Editing a nanobody against pyridoxamine 5'-phosphate oxidase

The target was pyridoxamine 5'-phosphate oxidase from Carnobacteriaceae.

Target sequence: MNLIETYNGILNENNYLALATSVEGEANVRVVNYYENPAVPGILYIRTKNDKQKVVEFTANPVVAFATIIKSKYEYIRVQNAVIERCMEPLSEEIKLAFTKREPNFSEKNEGTVFFAIHFQSVSVTINPTSPALTVKF

Starting nanobody, numbered sequentially along the chain: QVQLVESGGGLVQAGGSLRLSCAASGILVSENSMAWYRQDPGKQRALVARILLLDITLYDDSVKGRFTISRDNAKNTVHLQMNSLKPEDTAVYYCNAAVQKVLAEYWGQGTQVTVSS

The predicted pose of the binder on its target:
């Protein structure tokens, strides 16, 4: 089994992740769309409106966790120790490719929209409910 | 006032090592994304290595396995250990800090690294 291909396959088959934040011991979570550039493993991108509570939470504590939403094969990725950072604008070509891969007409010019990169060095991959999770490092 | 001051550059023979240091003031290296960039004549600065919170590190492919970015929180410094140096590593190296709360970047003055054959 090629673990990197499995990781990329799960990401490509999904559109959403549950993104967890914690501020002064208070946890919160929401579902977000994610975008990835397969040439740059260990990073996922999101966008959101700058007036959302999650943006306040990312700024207060950029250490986050997430899991992809299980779709149909009981496969998912989980990350406990990720760091979320606001993307500088204008977006680099590398970041734009992540968005255009899923949205060919993507435009970064959208009033009030901000972009974040979620960085992680390893993930836990669950392939089926009865096997131990596998670790993929980047 | 944020200041970044690089040191440790110089002339070294191919295959040798250098350790670059970046002393920071006005920010904590423990709380901010820190990086080393290089600049070749006539080109834009290019990322060499970056260290984020939780010590997540990113490296340019050309330096993976040879260079190591680290930080010393007690001394408020960031380091770039450069091993197995090649003539193509010759450049001016800059320390960078990305401060998320104000969406700003800060740069040092740069330090010259020259690797001779």

Every structure and binding outcome described here was predicted by computation, not measured.

The first round tried Leu52His in the nanobody's CDR2 loop and gave a far poorer predicted binder than its parent, the starting design. Leu52 had rested against Val83, Glu85 and His119 on the target's strands, whereas the histidine variant could not be placed reliably on the target. A flat, polar ring was probably an unsuitable substitute for leucine's hydrocarbon surface.

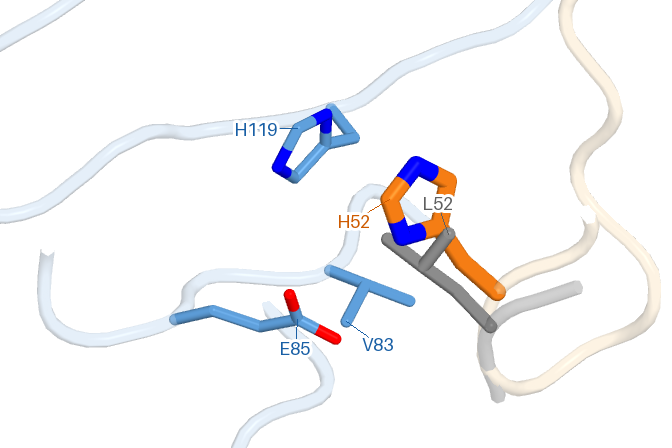
Leu52His is shown with the old side chain in gray, the new one in orange, and target residues Val83, Glu85 and His119 in blue. Throughout, dashed lines are the polar contacts of just the one model drawn; the text goes by what most predictions agree on, which may be fewer bonds.

Round 2 tried Leu52Lys, and this too was a far poorer predicted binder. Lysine might in principle have paired with the target's Glu85, but no dependable model of the complex emerged. The cost of partly burying a charge beside the target's Val83 may have outweighed any attraction.

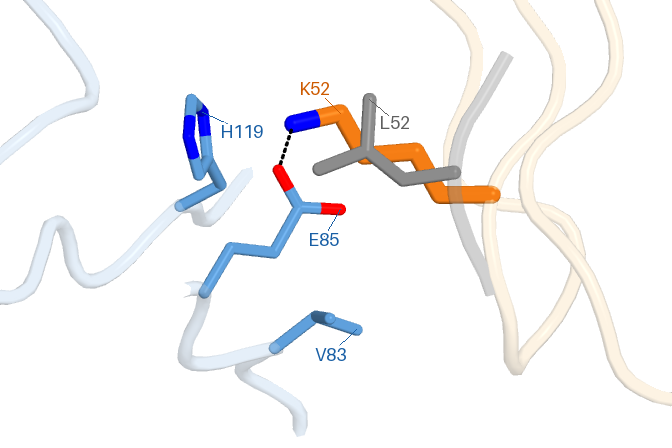
Leu52Lys is shown with target residues Val83, Glu85 and His119.

In round 3, Leu54Thr in CDR2 made the nanobody a much poorer predicted binder. Leu54 had covered the target's Val63, Asn81 and Val83, and with threonine the binding arrangement became uncertain. The shorter, more polar side chain presumably could not cover the valines as leucine had.

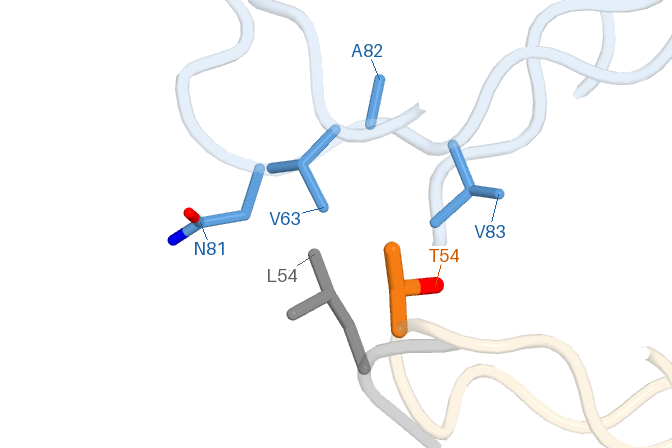
Leu54Thr, overlaid on the parent's pose, is shown with target residues Val63, Asn81, Ala82 and Val83.

Leu52Tyr, in round 4, produced a poorer predicted binder, though the decline was smaller than with histidine or lysine. No trustworthy arrangement replaced leucine's packing against the target's Val83, Glu85 and His119. Tyrosine offers some nonpolar surface, but its rigid ring may have been too bulky here.

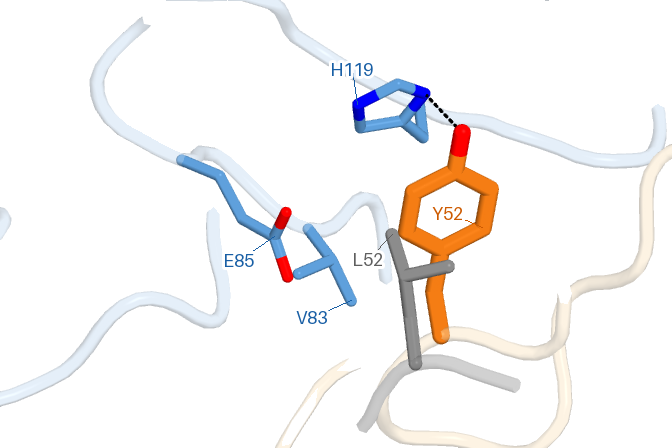
Leu52Tyr is shown with target residues Val83, Glu85 and His119.

Round 5 introduced Leu52Met, which left predicted binding about the same. Methionine kept the contacts with the target's Glu85 and His119 but not Val83. Elsewhere, the binder's Arg50 lost its salt bridge to target Glu85, and its Leu103 lost contact with target Met88. The tolerance of methionine suggested that position 52 suited a nonpolar side chain without a ring. The starting design remained the parent.

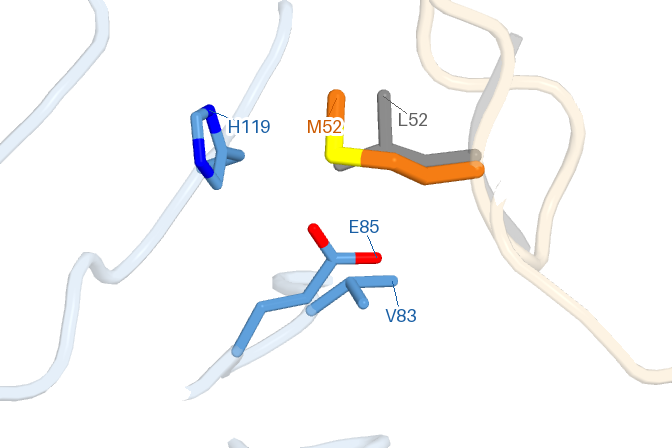
Leu52Met is shown with target residues Val83, Glu85 and His119.

Round 6 combined Leu53Arg/Leu54Ile/Asp55Arg and yielded a far poorer predicted binder. In the parent, Leu53 had lain against the target's Pro62 and Val83, Leu54 had covered the adjoining patch, and Asp55 had only grazed target Gln121. The variant had no reliable placement. New arginines beside a largely nonpolar patch could have been responsible, as could the altered branching at position 54, but the effects could not be separated.

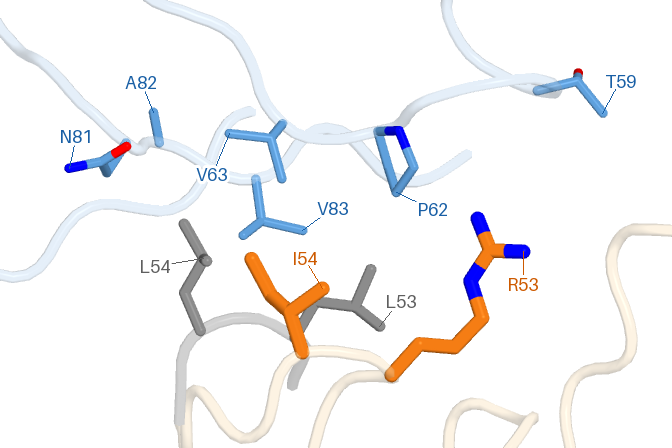
Leu53Arg and Leu54Ile are shown with target residues Thr59, Pro62, Val63, Asn81, Ala82 and Val83.

With Leu58Arg in CDR2, round 7 gave a better predicted binder. Leucine had made only glancing contact with the target's His119, whereas arginine packed against the target's Ile43. Its greater reach probably put an underused position to work, since arginine can pack with its long side chain while leaving the charged tip hydrated. This variant became the parent.

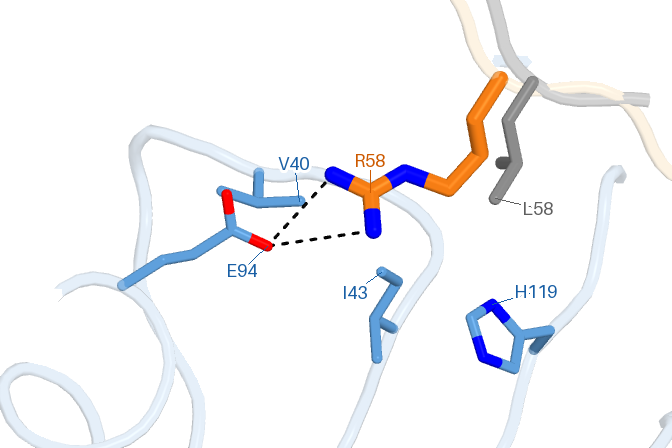
Leu58Arg is shown with target residues Val40, Ile43, Glu94 and His119.

Round 8 made the CDR3 edit Leu103Phe, and the result was a better predicted binder. Phenylalanine preserved leucine's contacts with the target's Arg86 and Met88 and also reached Cys87. The broad ring appeared to cover more of this stretch, where a target strand runs into a loop. A hydrogen bond from the binder's Ser33 to target Glu85 was lost without cancelling the gain. The new parent carried Leu58Arg/Leu103Phe.

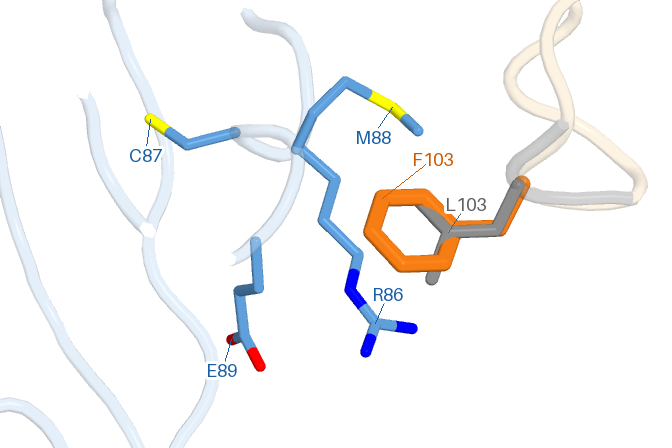
Leu103Phe is shown with target residues Arg86, Cys87, Met88 and Glu89.

Thr57Asn in CDR2, tried in round 9, gave neither a better nor a poorer predicted binder. Both small polar residues merely brushed the target's Gln121, which was consistent with the lack of effect. Target Glu85 regained its hydrogen bond with the binder's Ser33 and lost its salt bridge with the binder's Arg50. The edit was not kept.

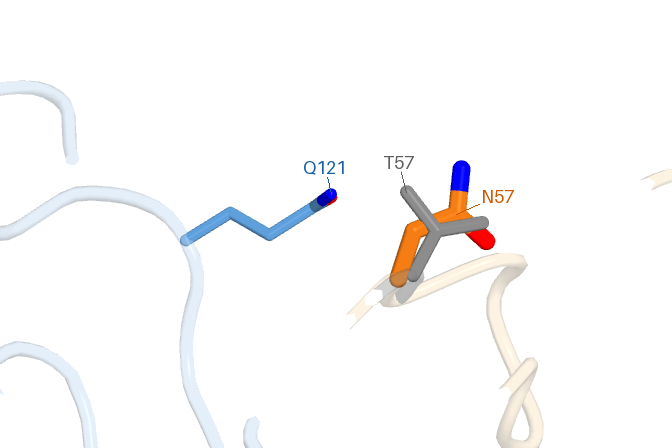
Thr57Asn is shown with target residue Gln121.

In round 10, the CDR2 edit Ile56Thr gave a far poorer predicted binder. Isoleucine had spanned the target's Val83, His119 and Gln121, but threonine reached only Gln121. The binder also lost the Arg50 salt bridge, although its Ser33 bonded to target Glu85 and its Leu52 recovered a contact with target Val83 that the parent had lost. Threonine is branched like isoleucine but smaller and polar, so the likely cause was the loss of hydrophobic packing across the target's strands.

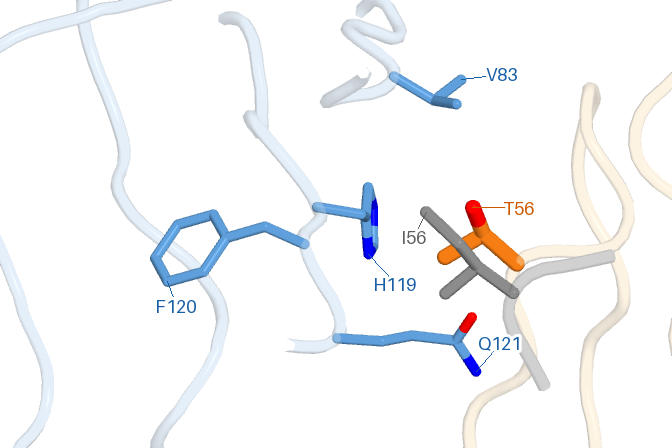
Ile56Thr is shown with target residues Val83, His119, Phe120 and Gln121.

Round 11 tested Ser33Arg in CDR1, and the variant was a poorer predicted binder. Like serine, arginine only skimmed the target's Glu85, despite its complementary charge. The binder's Arg58 gained a salt bridge to target Glu94, while its Arg50 lost the one to Glu85. Crowding was a possibility, but these contacts did not clearly explain the decline.

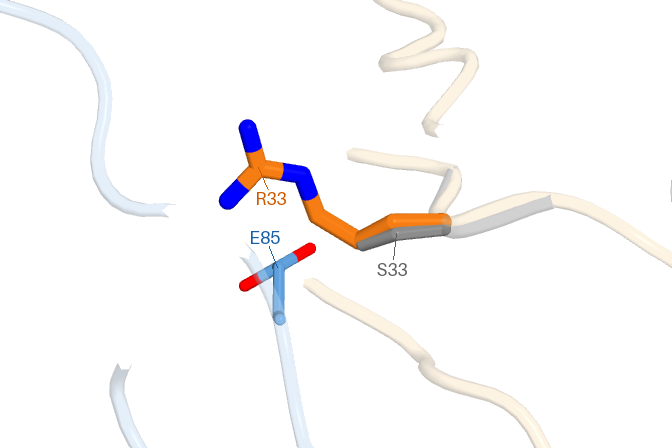
Ser33Arg is shown with target residue Glu85.

Arg50Asn in CDR2, the edit of round 12, gave a predicted binder about equal to the parent. The salt bridge to the target's Glu85 disappeared and asparagine made no lasting contact with the target, although the binder's Ser33 formed a hydrogen bond to Glu85. The bridge therefore seemed dispensable, as surface ion pairs often are when water can satisfy both partners. The parent was retained.

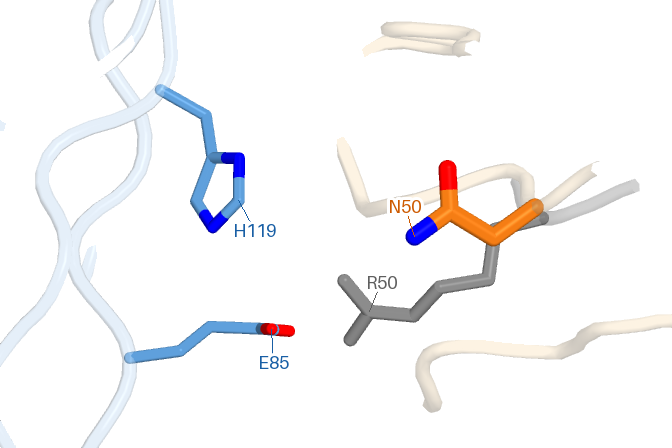
Arg50Asn is shown with target residues Glu85 and His119.

In round 13, Leu52Gln resulted in a poorer predicted binder. Leucine in this parent lay against the target's Glu85 and His119. Glutamine packed against His119 and hydrogen-bonded to it, but gave up Glu85. The binder's Ile56 also reached target Phe120, its Thr57 made a backbone hydrogen bond to target Gln121, and its Arg50 salt bridge was lost. The added hydrogen bonds apparently did not repay the cost of a polar amide at a site suited to nonpolar packing.

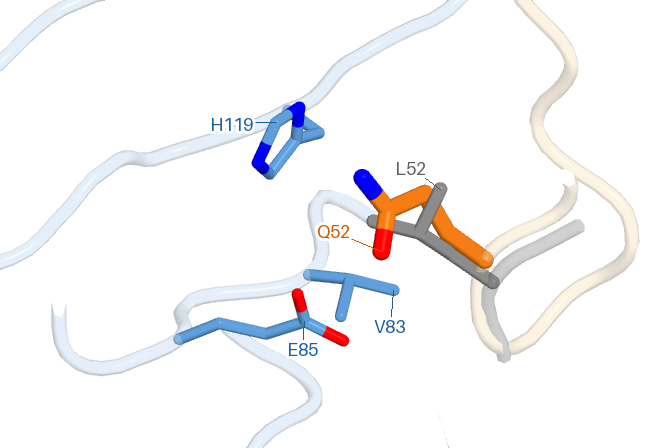
Leu52Gln is shown with target residues Val83, Glu85 and His119.

Round 14 combined Leu52Val/Thr57Asn/Ala98Glu and produced a better predicted binder. Val52 touched the target's Val83 as well as Glu85 and His119, in keeping with a preference for aliphatic side chains there. Asn57 made a backbone hydrogen bond to target Gln121, which threonine had only brushed. In CDR3, where Ala98 had made no lasting contact, Glu98 lay against target Met88, although it also brought its negative charge close to that of target Glu85.

Other binder residues gained contacts too: Ile56 with the target's Phe120, Arg58 with its Val40, and Phe103 with its Glu89. The Arg50 salt bridge and the contact between binder Glu105 and target Met88 were lost. No single edit could be credited, since Thr57Asn alone had been neutral and the other two were never tried separately. All three passed into the new parent.

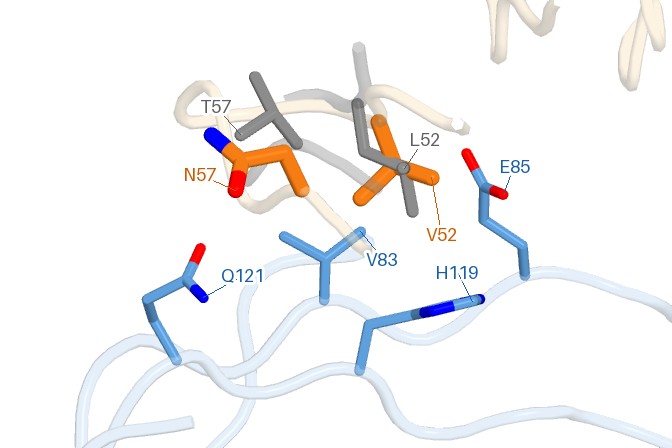
Leu52Val and Thr57Asn are shown with target residues Val83, Glu85, His119 and Gln121.

Phe103Val, in round 15, made the nanobody a poorer predicted binder. Phenylalanine had extended along the target's Arg86, Cys87, Met88 and Glu89, while valine held only Arg86 and Met88. Together with the earlier comparison against leucine, this suggested that the site rewarded a large, flat side chain. Phe103 was kept.

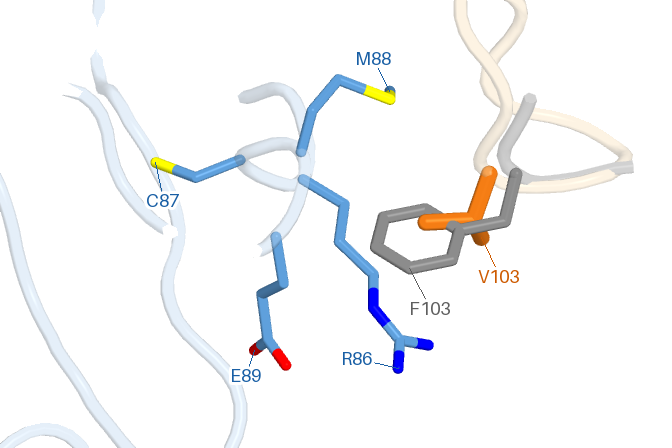
Phe103Val is shown with target residues Arg86, Cys87, Met88 and Glu89.

The best design overall came from round 14 and carried Leu52Val/Thr57Asn/Leu58Arg/Ala98Glu/Leu103Phe. It was a far better predicted binder than the starting nanobody, and its interface was modelled with confidence.

Final sequence: QVQLVESGGGLVQAGGSLRLSCAASGILVSENSMAWYRQDPGKQRALVARIVLLDINRYDDSVKGRFTISRDNAKNTVHLQMNSLKPEDTAVYYCNAEVQKVFAEYWGQGTQVTVSS

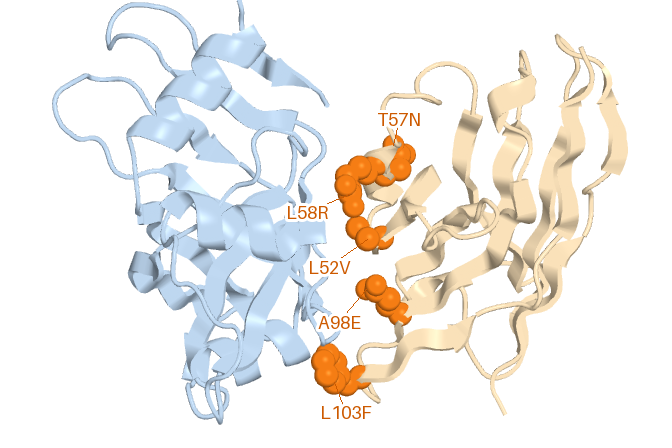
The final complex is shown with the target in pale blue, the binder in pale orange, and the side chains that differ from the start as orange spheres.

Taken together, the predictions favored a binder that laid a hydrophobic CDR2 across the target's strands around Val83 and His119. Binder position 52 suited a nonpolar side chain without a ring: leucine, methionine or, in the combination tested, valine. Leu54 and Ile56 appeared to supply essential nonpolar bulk, with Leu53 packing alongside them. Nearby, the backbone at position 57 bonded to target Gln121, and arginine was favored at 58, where in the final model it met the target's Val40 and Ile43 and paired with Glu94. In CDR3, the predictions favored phenylalanine at 103 over the target's Arg86 to Glu89 segment. The binder's Gln100, never edited, packed against target Glu85 and Arg86 and bonded to the latter's backbone.

The predictions disfavored polar, charged or aromatic residues at binder position 52, threonine at 54 or 56, arginine at 33, a smaller side chain at 103, and the combination Leu53Arg/Leu54Ile/Asp55Arg. They gave no reward for adding positive charge near the target's Glu85, and the best design did without a salt bridge to it. What they favored most consistently was well-fitted nonpolar packing.